The target is an HD domain-containing protein from Methanomicrobiales.

Target sequence: MRESDCISLLRRAGCTEGVIAHCRAVRDLALAYASDPLVEAGALLHDIGRGVTHDLHHAEAGGAICRSFGLDKAIVAIVERHIGAGLTADECSLLGLVPRDCMPRTLEEKIVAHADNLVKGTRIITIEERLGDAIALPVRQRKRICRLGLEVELFR

Starting minibinder sequence: SAERESVDAIERVLNAFLEDIRQSGGPDPDDTASIHRSIAYFRELNAATTSPEFRRRYEGMIRKLQAALQ

All structures and binding effects described here are computed predictions, and none has been measured.

The first step makes the change Ser24Ala in the binder's first helix and gives a predicted loss against the reference, meaning the best design so far, here the starting one. Ser24 only grazes the target's Lys143, and alanine makes no lasting contact. The binder's salt bridge to Lys143 from Asp20 gives way to one from Asp28, and its Val13 leaves the target's Glu153, so the cost may be indirect. A change is carried forward only if it improves on the reference, so serine stays.

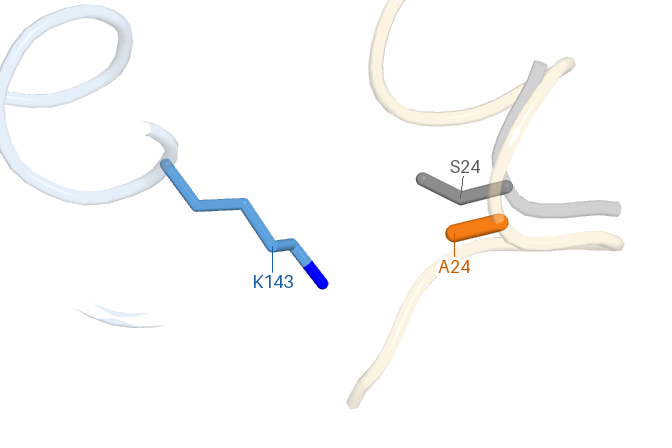
Ser24Ala beside the target's Lys143, with the old side chain in gray, the new one in orange and the target residue in blue. Dashes in these pictures mark polar contacts in a single prediction; the text counts only contacts that most of the models share.

Ser34Asn, in the binder's second helix, is computed to be strongly unfavorable. Serine rests against the target's Arg147, whereas asparagine hardly meets it. A new hydrogen bond from the binder's Tyr41 to the backbone of the target's Arg156 does not compensate. The larger amide may fit poorly where serine sits.

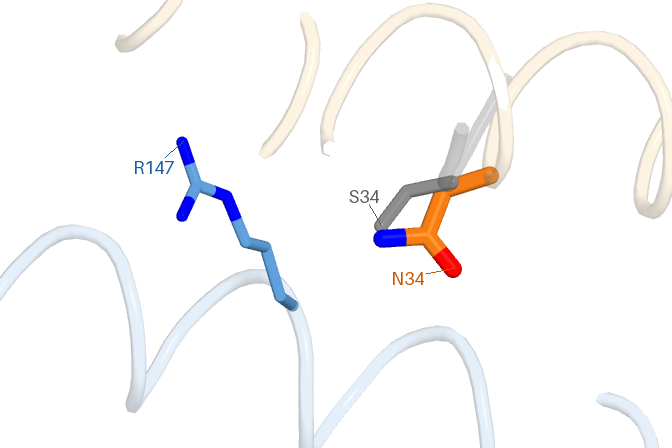
Ser34Asn next to Arg147 of the target.

Ser38Met, one turn further along that helix, brings a large predicted loss. Both side chains lie against the target's Leu150, but with methionine the binder loses contacts elsewhere: Val13 with the target's Glu153, Asp30 with its Arg147, and the salt bridge from Asp20 to its Lys143, which becomes a simple touch. Methionine suits a leucine chemically, so the likelier problem is that its bulk disturbs how the helices sit.

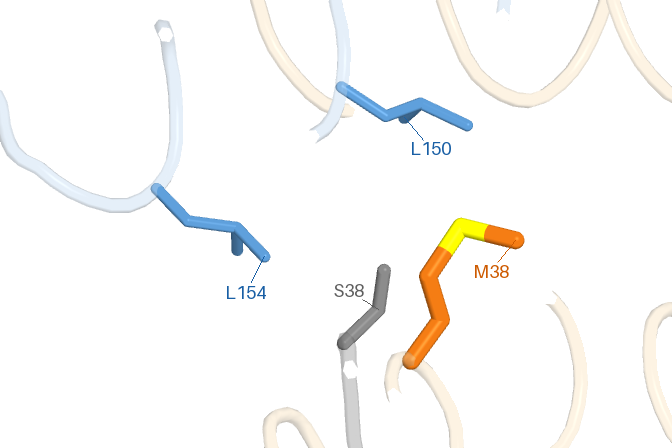
Ser38Met with the target's Leu150 and Leu154.

With Asp31Leu, near the start of the second helix, the design is far less likely to bind, by the model. Asp31 forms salt bridges with the target's Lys143 and Arg147, and the leucine variant cannot be placed reliably on the target. Leucine is roughly the shape of aspartate but nonpolar, which suggests that these positive side chains need a negative partner.

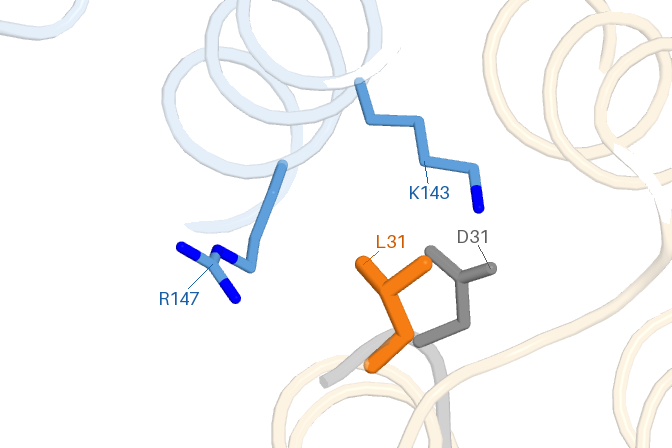
Asp31Leu with the target's Lys143 and Arg147.

Ser24Tyr, back in the first helix, leaves predicted binding about the same. In place of serine's faint contact, tyrosine lies against the target's Val139 and Lys143 and hydrogen bonds to its Arg142. The contacts do not explain why this earns nothing, a reminder that a larger interface need not be a better one. The reference keeps Ser24.

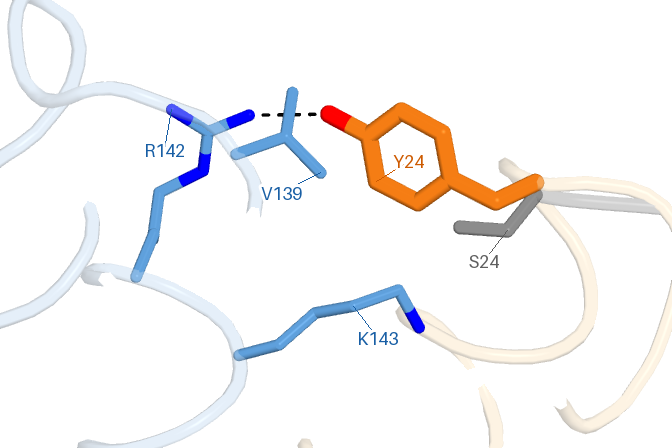
Ser24Tyr among the target's Val139, Arg142 and Lys143.

Asp31Gly is predicted to destabilize the complex greatly. Glycine has no side chain to bridge to the target's Lys143 and Arg147, and only brushes the arginine. The binder's Asp20 switches its salt bridge from Lys143 to Arg147, while its Asp30 and Ile10 come away from the target's Arg147 and Leu154, respectively. The missing charge is the probable cause, perhaps compounded by glycine's tendency to loosen a helix.

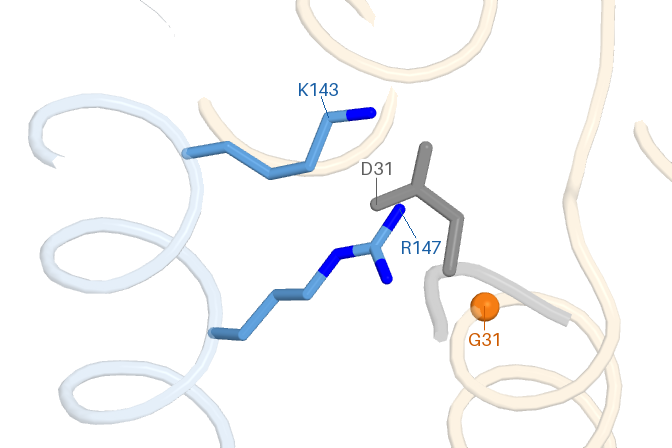
Asp31Gly near Lys143 and Arg147 of the target.

The next step, Asp31Glu, is computed to be unfavorable. Glutamate retains the salt bridge to the target's Lys143 but not the one to Arg147. That arginine also loses the binder's Asp28 and Ser34, and the binder's Ile10 leaves the target's Leu154. Keeping the charge costs less than removing it, but one extra methylene group seems to put the carboxylate where it cannot serve both partners.

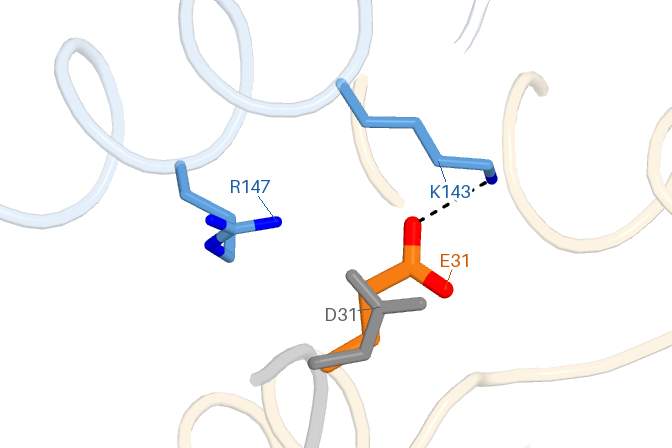
Asp31Glu alongside the target's Lys143 and Arg147.

A large predicted loss follows from Phe17Arg, in the binder's first helix. The phenylalanine ring lies across the target's Cys146, Arg147 and Leu150, and with arginine no dependable arrangement of the complex emerges. The change puts a positive charge on a largely nonpolar patch, beside another arginine, so lost packing and repulsion may both contribute.

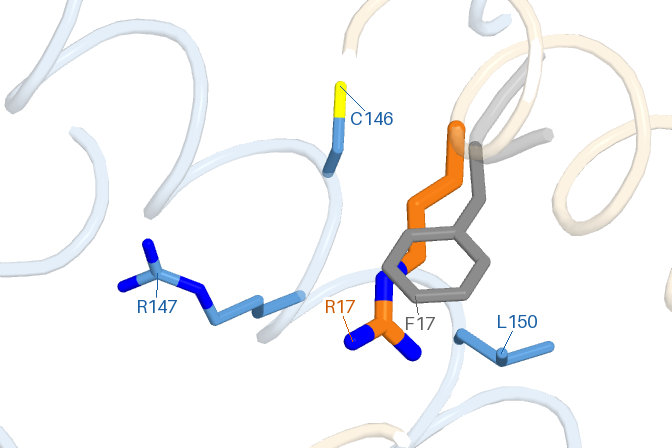
Phe17Arg with the target's Cys146, Arg147 and Leu150.

Asp31Gln makes the design much less likely to bind, by the model. The salt bridges to the target's Lys143 and Arg147 dwindle to glancing contacts, the binder shifts on the target, and its Asp28 and Ser34 part from Arg147. Glutamine resembles glutamate without the charge and carries the larger penalty, so polarity alone appears insufficient here.

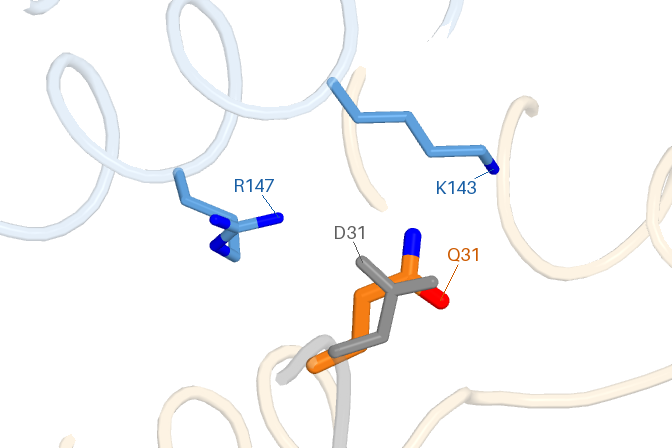
Asp31Gln beside Lys143 and Arg147 of the target.

Asp30Asn, at the neighboring position in the second helix, is computed to be highly unfavorable. Asp30 leans on the target's Arg147, while the asparagine variant has no well-defined placement. Because the two side chains are almost the same size, charge is the likely difference. Even without a salt bridge, aspartate may attract the arginine or steady the start of its own helix.

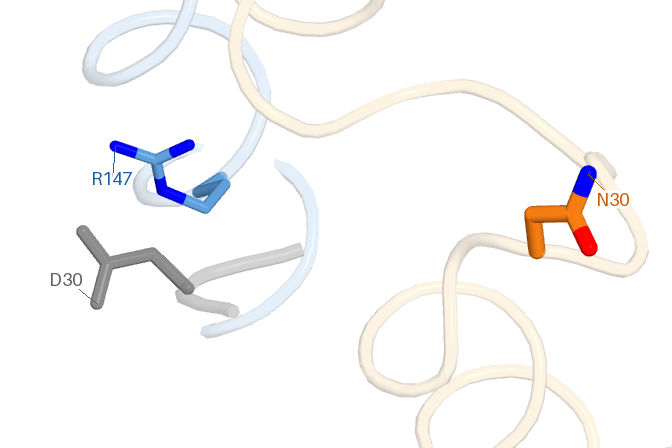
Asp30Asn, overlaid on the reference's pose, with the target's Arg147.

Ser34Ala is predicted to be roughly neutral. Alanine sits against the target's Arg147 just as serine does. The hydroxyl therefore seems dispensable, and the contrast with asparagine points to small size as the useful property. With no gain to carry forward, the reference retains serine.

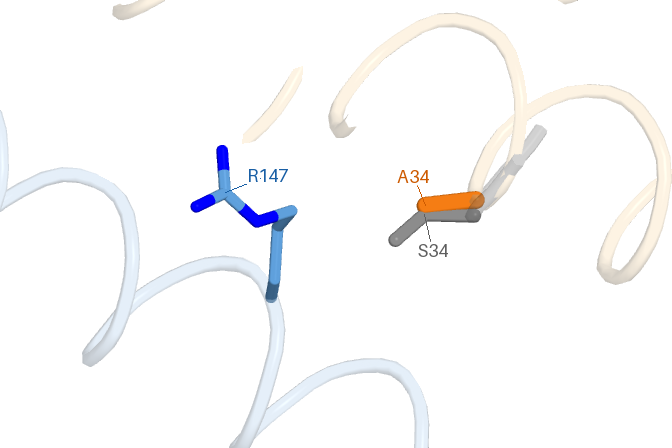
Ser34Ala next to the target's Arg147.

Leu14Tyr, in the first helix, is predicted to destabilize the complex severely. Leu14 makes a nonpolar contact with the target's Leu150, and with tyrosine the model cannot settle on where the binder sits. A rigid ring with a polar tip may be too large for this space, or may upset the binder's own packing.

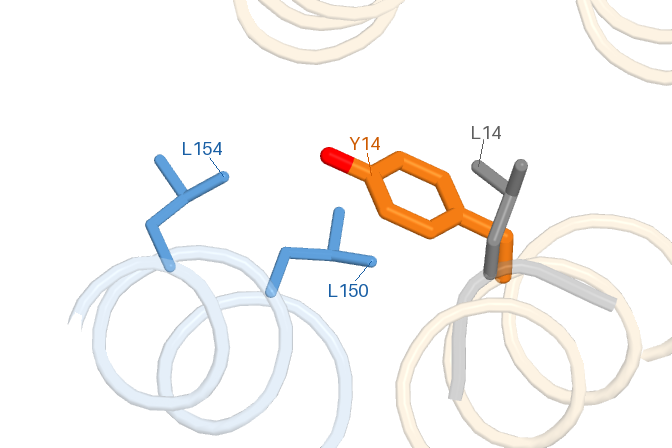
Leu14Tyr with Leu150 and Leu154 of the target.

For Ser34Ile, the outcome is a large predicted loss. Isoleucine keeps the contact with the target's Arg147 and also reaches its Glu151, while the binder's Arg37 gains a salt bridge to Glu151 and touches the target's Phe155. These additions do not account for the result. As with asparagine, the side chain may simply be too big for the position.

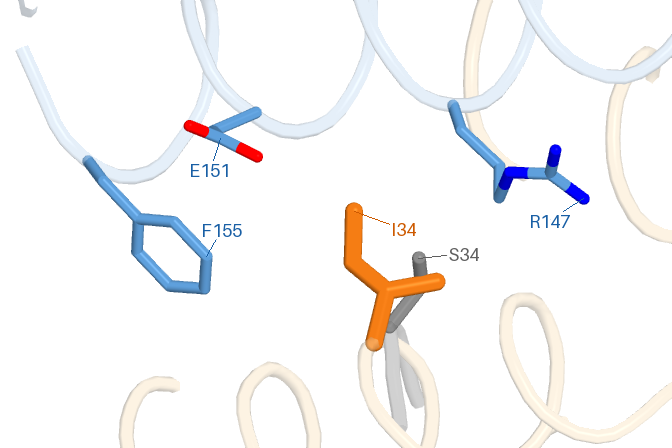
Ser34Ile among the target's Arg147, Glu151 and Phe155.

Asp31Trp is computed to be very unfavorable. Where aspartate pairs with the target's Lys143 and Arg147, tryptophan offers a bulky, uncharged ring, and no trustworthy bound structure results. Together, the replacements tried here suggest that the site needs both a negative charge and aspartate's short reach.

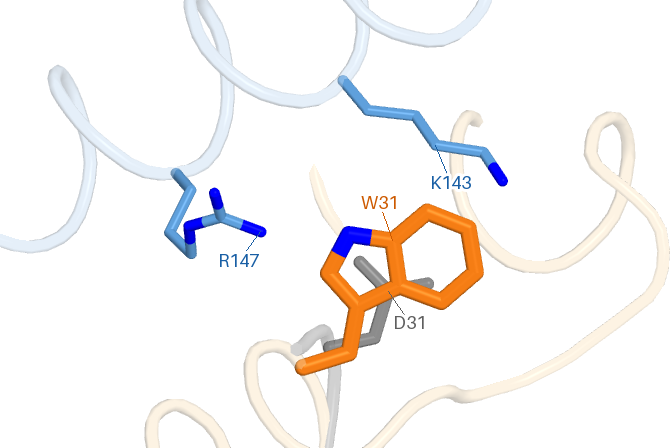
Asp31Trp near the target's Lys143 and Arg147.

Ser34Asp leaves the design far less likely to bind, by the model. Serine's contact with the target's Arg147 might seem to invite an acid, yet the variant's position on the target becomes uncertain. Aspartate, like asparagine and isoleucine, is larger than serine or alanine, consistent with a size limit. It may also be repelled by the binder's Asp30 and Asp31, a turn away.

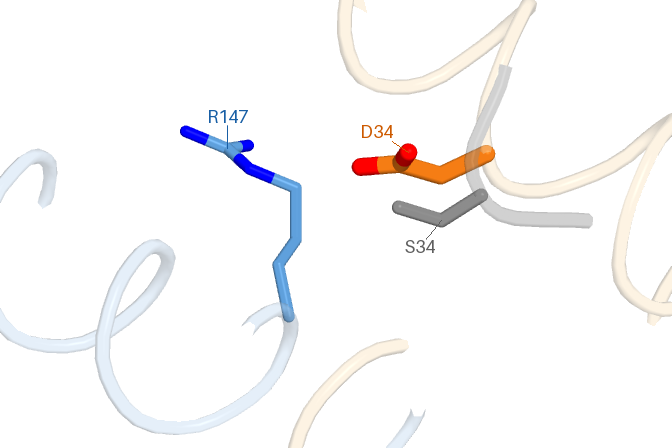
Ser34Asp beside Arg147 of the target.

Tyr41Ser, further along the second helix, gives a large predicted gain and becomes the new reference. Tyrosine and serine both touch the target's Leu154, so the contacts alone do not explain the improvement. One possibility is that the ring crowds this end of the interface and a small side chain lets the helix settle more comfortably.

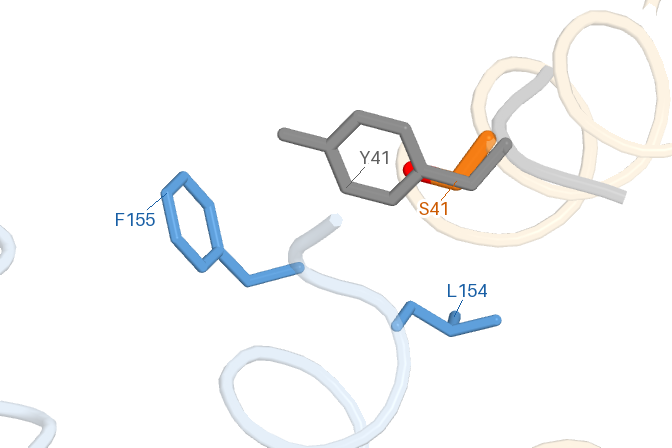
Tyr41Ser with the target's Leu154 and Phe155.

Asp20Leu, made in the first helix of the reference that now carries Ser41, is predicted to stabilize the complex and is kept. In that reference, Asp20 forms salt bridges with the target's Arg142 and Lys143 and touches its Cys146. Leucine instead nestles against the target's Leu131, Arg142 and Lys143. Arginine and lysine have long hydrocarbon stems, which together with Leu131 plausibly make a good surface for a nonpolar side chain. Elsewhere, the binder's Ser24 gains a hydrogen bond to Lys143, its Asp31 adds packing against that lysine, and its Val13 trades the target's Glu153 for Cys146. The binder's Arg12 and Ala16 leave the target's Thr126 and Ile127, respectively.

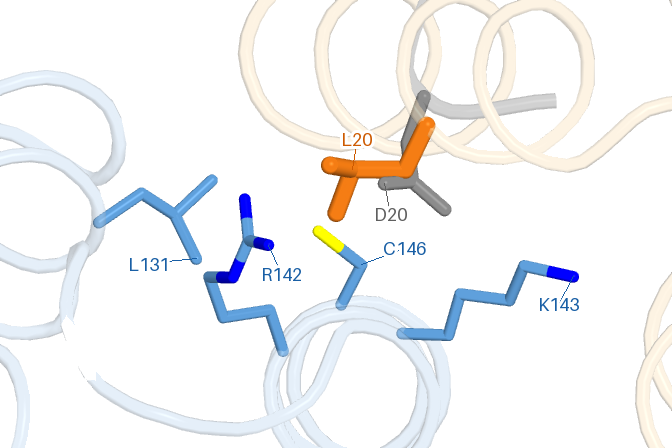
Asp20Leu among the target's Leu131, Arg142, Lys143 and Cys146.

The best design overall is Asp20Leu/Tyr41Ser, a large predicted gain over the start, with a confidently modelled interface.

Final sequence: SAERESVDAIERVLNAFLELIRQSGGPDPDDTASIHRSIASFRELNAATTSPEFRRRYEGMIRKLQAALQ

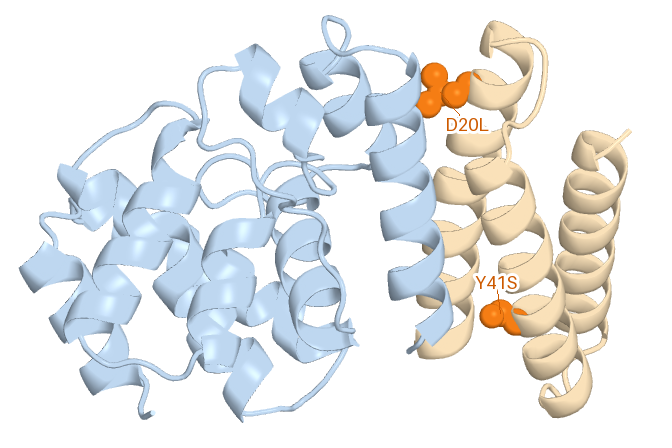
The whole final complex, with the target in pale blue, the binder in pale orange and the side chains changed by Asp20Leu/Tyr41Ser as orange spheres.

Against this target, the predictions favor a nonpolar face on the binder's first helix. Ile10, Val13, Leu14 and Phe17 cover the target helix from Cys146 to Leu154, with Leu150 at the center and the binder's Phe42 joining at Leu154. Leucine is preferred to aspartate at binder position 20, where it extends this face toward the target's Leu131. On the binder's second helix, the predictions favor precisely placed negative charge: Asp31 bridging the target's Lys143 and Arg147, with Asp30 beside it. Further along they favor small side chains, with serine or alanine at 34 and serine at 38 and 41. Binder position 24 accepts serine or tyrosine better than alanine.

The changes to avoid, by the model, are removing the charge at binder position 30 or 31, lengthening the acid at 31, putting arginine at 17 or tyrosine at 14, and adding bulk at 34, 38 or 41, even where a larger side chain makes new contacts.